Scientist: The target is a carrier domain-containing protein from Phyllobacteriaceae, possibly just one domain of it. The site is mostly helical, with a greasy patch beside acidic side chains, and the binder is a nanobody, numbered sequentially.

Target: MATDWMATLKEAGVLAKKTEADVEKLLASDTLSVEHAVRLLSAVNQLSEEFDEVLVEIEADEGIDEELLEAAFSIESLWSDLTLACLNRVRMLRGLPAIELDGKEEDGGEA

Starting nanobody, our first reference: DVQLQASGGGSVQAGGSLRLSCVASQNISRFYKIGWYRQVPGSQRERVALILYDVALYAGSVEGRFTISRDNAKNSIYLQMNNLKPEDSAVYYCRAVRRGRYWGQGTQVTVSS

Computed backbone of the complex, before any changes:
Amino acid sequence: MATDWMATLKEAGVLAKKTEADVEKLLASDTLSVEHAVRLLSAVNQLSEEFDEVLVEIEADEGIDEELLEAAFSIESLWSDLTLACLNRVRMLRGLPAIELDGKEEDGGEA
Amino acid sequence: DVQLQASGGGSVQAGGSLRLSCVASQNISRFYKIGWYRQVPGSQRERVALILYDVALYAGSVEGRFTISRDNAKNSIYLQMNNLKPEDSAVYYCRAVRRGRYWGQGTQVTVSS
């Protein structure tokens, strides 16, 4: 029975924090090429989508502890932040302004 | 809530082309990740092509053959598939991500050798 979500989320959290540290070092480089930035974005997106599969399974577990679910969403948020950071480096290297991942928008404004 | 309508699938012979379309019920500029995934029965869903805002990413198996694009005025994304191979046969799904995750219904692509 796959009820060991705590161990799964601990491993996922460790990977996410390590990836965050590595990405921050790479993005601090003044010599990062557009090509390398795109590869970094692709790698981060791949890892983010792998965690998304875990999140889908956790959300489907009706018996999941609320604290574990909140931890899972916290890890997802970290992956979203990393993806945005990499995306914005690619945009900056192409001469484009930075963007926000979840900017405030009015859903009913187009009636 | 967001609805995605995928279309454009069909049968072609190897070497042929198809163009998939996905129309969103909301402005697609609101989604930071939009793209195409595919699935063969009994296998995991595979990423094919994504647009992360203005950056296109492709699976290695389709790079150079497939092109993803979008038309914000028509709330649509497209997947132009050229030089199709039998291994490209799958159900293709569009996906959009903003705060939630949204999937379209699949469209079947069948490539005959």

Colleague: Every structure and binding outcome here is a model's prediction, not a measurement.

Scientist: R30Q, in CDR1: keep or toss, binding-wise?

Colleague: Either; predicted binding is about the same, so the reference stays. R30 forms a salt bridge with target D107, while glutamine finds no lasting partner. That bridge seems dispensable.

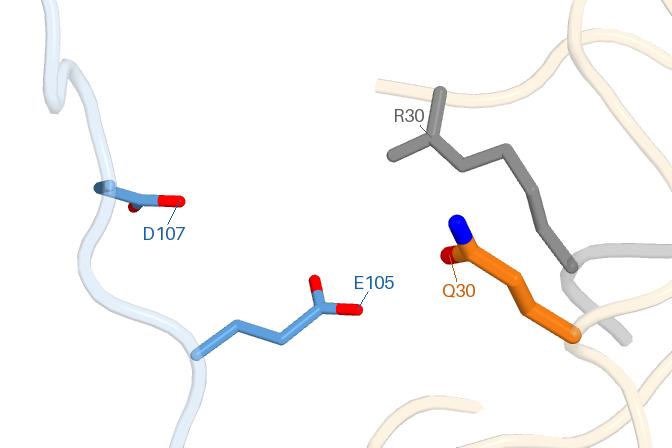
R30Q near target E105 and D107, with the old side chain gray, the new one orange and target residues blue. Here and below, any dashes link polar atoms that lie close in one sampled model; a bond that most other predictions lack is treated as absent in the text.

Scientist: If V55E, in CDR2, were the only change, would binding remain the same?

Colleague: No, it is predicted to decrease. V55 rests against target L41, L87 and V90. The glutamate variant cannot be placed reliably, but burying a charge there is probably costly.

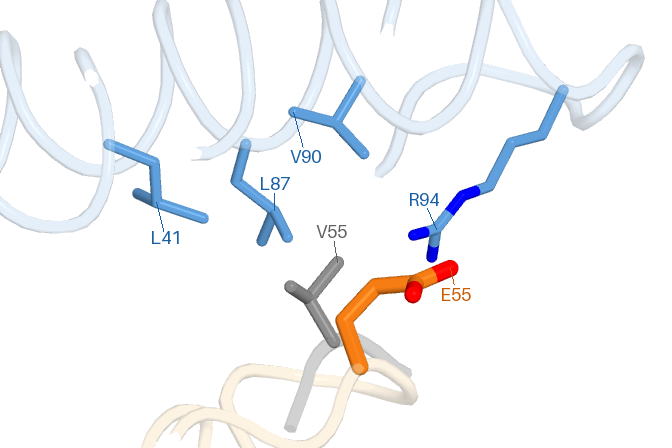
V55E, overlaid on the earlier pose, with target L41, L87, V90 and R94.

Scientist: Claim: R30K+Y32F, both in CDR1, binds about as well as the reference. True or false?

Colleague: True, as modelled. Lysine loses the bridge to target D107. Y32 only grazes target S80, whereas phenylalanine meets target L101, with no net benefit.

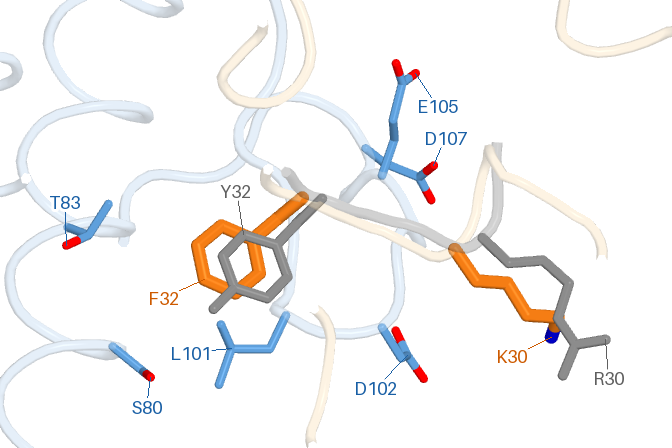
R30K+Y32F with target S80, T83, L101 and D107.

Scientist: L52Y+Y53A, in CDR2: keep or toss?

Colleague: Toss; predicted binding worsens, and the pose is uncertain. L52 lies against target L41 and N45, and Y53 against target L87 and I99. Either the added hydroxyl-bearing ring or the deleted one could be responsible.

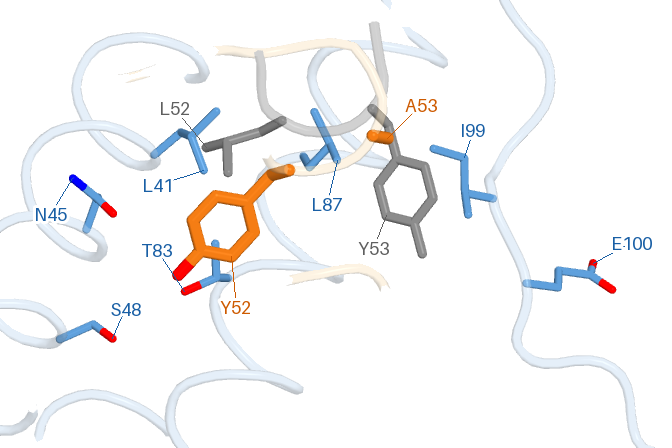
L52Y+Y53A with target L41, N45, L87 and I99.

Scientist: With only R101Y, in CDR3, would binding hold steady?

Colleague: No, it is expected to fall. R101 bridges target D52 and E76. The variant has no dependable pose, but neutral tyrosine cannot form salt bridges, which likely matters here.

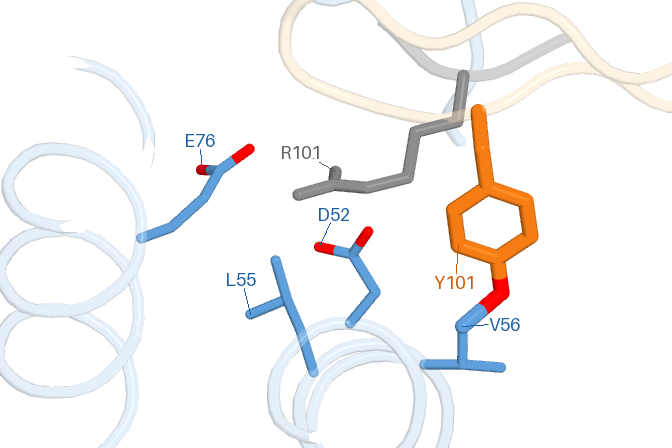
R101Y with target D52, L55, V56 and E76.

Scientist: True or false: Y32I and the reference bind about equally.

Colleague: True, by prediction. Isoleucine trades a glancing touch on target S80 for packing against target L84 and L101. Extra greasy contact there apparently buys little.

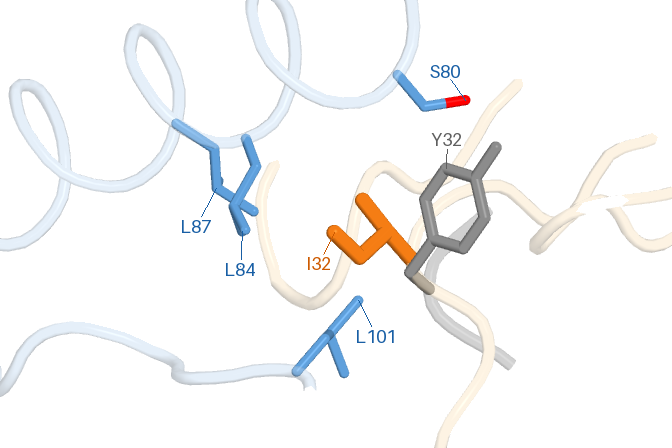
Y32I with target S80, L84, L87 and L101.

Scientist: Y53L+R95E, in CDR2 and CDR3: keep or toss?

Colleague: Toss; computed binding drops, with no trustworthy pose. The pair removes the ring against target L87 and I99 and reverses the charge facing target D52. Repulsion is plausible, but neither mutation is isolated.

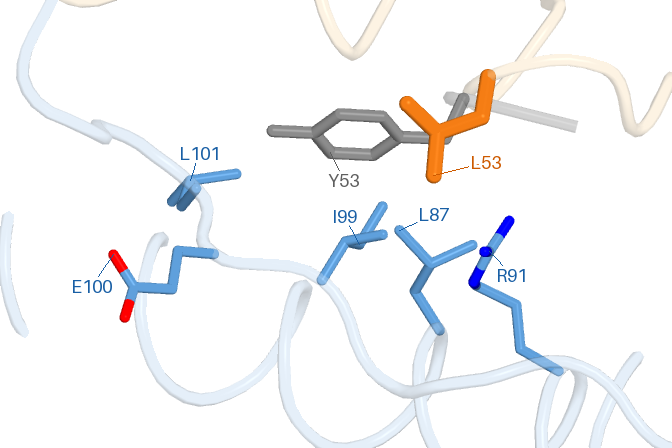
Y53L, overlaid on the earlier pose, with target L87, R91 and I99.

Scientist: Would V55T alone leave binding unchanged?

Colleague: No, predicted binding decreases, and placement is doubtful. Threonine is valine's shape with a hydroxyl replacing a methyl, so target L41, L87 and V90 seem to disfavor even modest polarity.

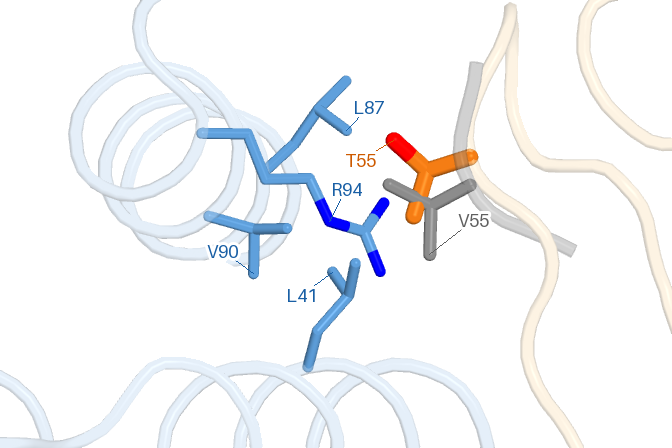
V55T with target L41, L87, V90 and R94.

Scientist: Claim: L57A, in CDR2, matches the reference.

Colleague: False; it is modelled to bind worse. L57 leans on target S42. Alanine may be too short to reach, though the variant's pose is too uncertain to tell.

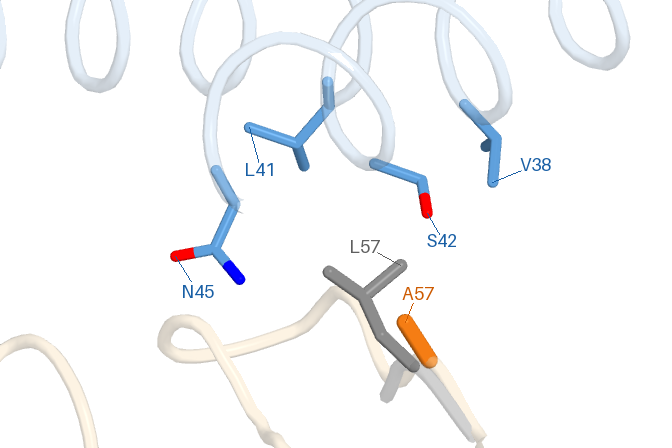
L57A, overlaid on the earlier pose, with target V38, L41, S42 and N45.

Scientist: L52F: keep or toss?

Colleague: Keep; predicted binding improves greatly, making this the reference. Phenylalanine retains leucine's contacts with target L41 and N45 and also reaches T83 and L87, perhaps covering the patch more fully. Binder Y32 gains a hydrogen bond to target S80.

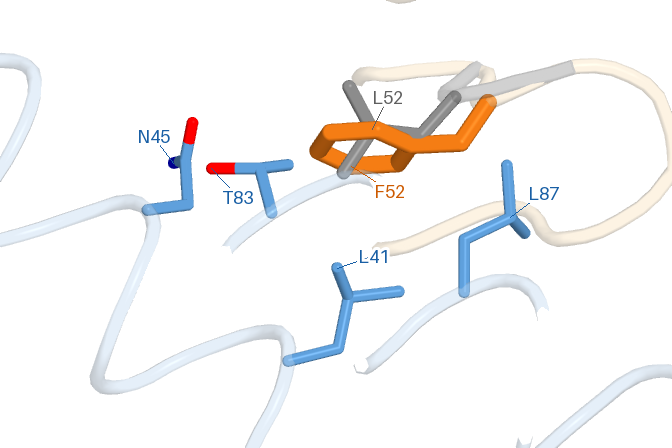
L52F with target L41, N45, T83 and L87.

Scientist: If R98D, in CDR3, were the only difference, would binding stay put?

Colleague: No, it is predicted to increase, so R98D joins the reference. R98 bridges target E105 and hydrogen-bonds to the backbone of target D102; aspartate merely brushes target L101. However, binder R99 gains a salt bridge with target D81, which may compensate.

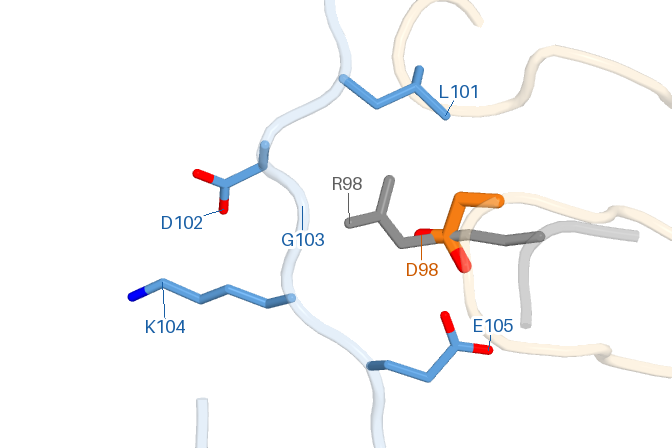
R98D with target L101, D102 and E105.

Scientist: Claim: V55M+G100H, in CDR2 and CDR3, binds like the reference.

Colleague: False; predicted binding is far worse. Methionine meets target L41 as valine does, and histidine skims target E76 where glycine has no partner. Binder R101 gains packing on target D52, but binder D54 loses a backbone hydrogen bond to target R94. Added bulk at either position might be the trouble.

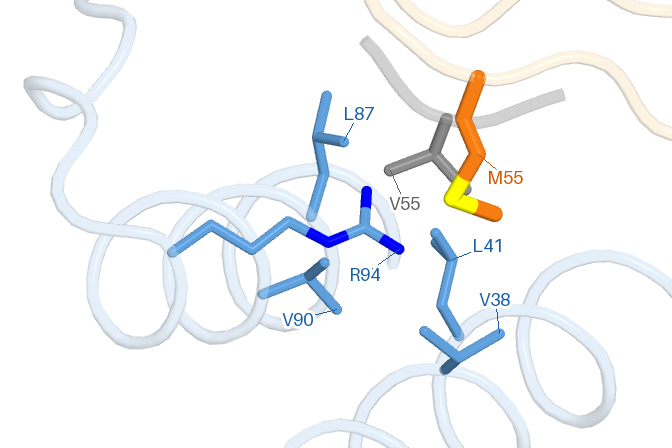
V55M with target V38, L41, L87, V90 and R94.

Scientist: V55A+G100D: keep or toss?

Colleague: Either; computed binding is about level, so the reference stands. The pose shifts: alanine meets target L87 instead of L41, and aspartate, like glycine, holds nothing. Binder Y32 loses packing, while binder K33, Y37 and Q44 gain polar links to target E76, D52 and E57, respectively. These changes may cancel.

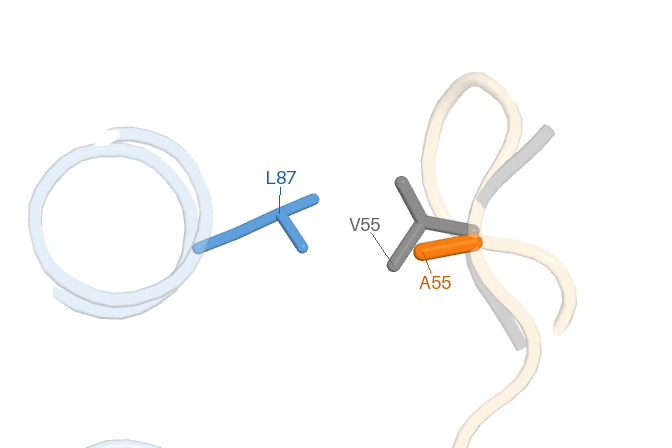
V55A with target L87, the old binder overlaid on the new pose.

Scientist: With F52L+G100E as the only difference, would binding remain the same?

Colleague: No, it is expected to rise, and both enter the reference. Leucine keeps target L41 but gives up N45 and L87; glutamate has no stable partner. Binder Y32 loses packing, while framework R47 gains hydrogen bonds to target S42 and binder D54 settles against target R91. The mutated residues' own contacts don't explain the gain, and neither earns sole credit.

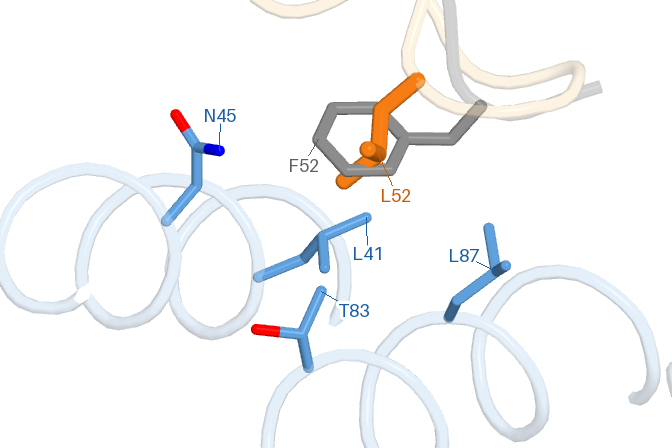
F52L with target L41, N45, T83 and L87.

Scientist: True or false: K33Y, in CDR1, binds about equally.

Colleague: False; it is predicted to bind far worse, without a credible pose. K33 pairs with target E49, and a bulky, neutral ring presumably cannot replace that charge.

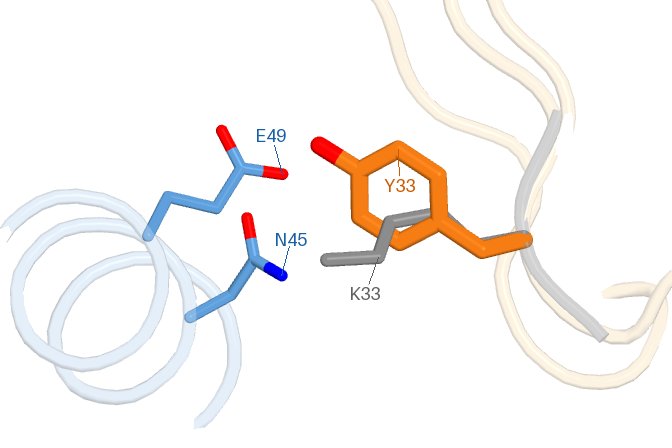
K33Y, overlaid on the earlier pose, with target N45 and E49.

Scientist: Y58V+R95Y, in CDR2 and CDR3: keep or toss?

Colleague: Toss; modelled binding worsens sharply. Valine loses Y58's faint touch on target S42. R95 bridges target E49 and D52, whereas tyrosine just grazes E49. Binder Y37 and R101 also lose packing against target E49 and V56, respectively. I suspect the lost charge, but the mutations aren't separated.

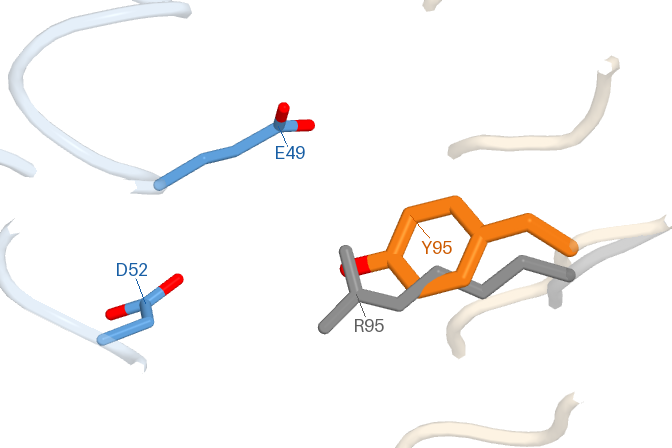
R95Y with target E49 and D52.

Scientist: Which design comes out best overall?

Colleague: The start plus R98D+G100E, with leucine restored at 52. It is predicted to bind far better than the start, with a confidently modelled interface.

Its sequence: DVQLQASGGGSVQAGGSLRLSCVASQNISRFYKIGWYRQVPGSQRERVALILYDVALYAGSVEGRFTISRDNAKNSIYLQMNNLKPEDSAVYYCRAVDRERYWGQGTQVTVSS

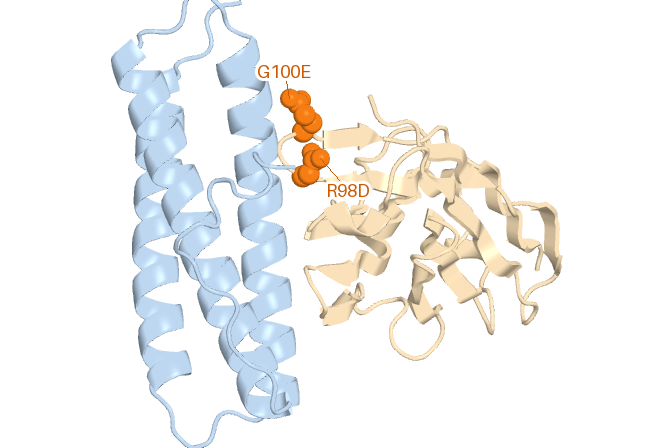
The final complex, with the target pale blue, the binder pale orange and side chains differing from the start as orange spheres.

Scientist: So what does this target want?

Colleague: The predictions favor positive binder side chains at 33, 95 and 101, facing target E49, D52 and E59. Framework Y37 and R47 add hydrogen bonds, and binder D54 pairs with target R91.

They also favor nonpolar cover from CDR2 over target L41, L87, V90 and I99: leucine or phenylalanine at 52, depending on context, a compact side chain at 55, leucine at 57 and probably a ring at 53. Binder positions 30 and 32 are tolerant, and acids at 98 and 100 fit without steady contacts of their own. Avoid polarity at 55, shortening 57, and removing the positive charges that face the acidic patch.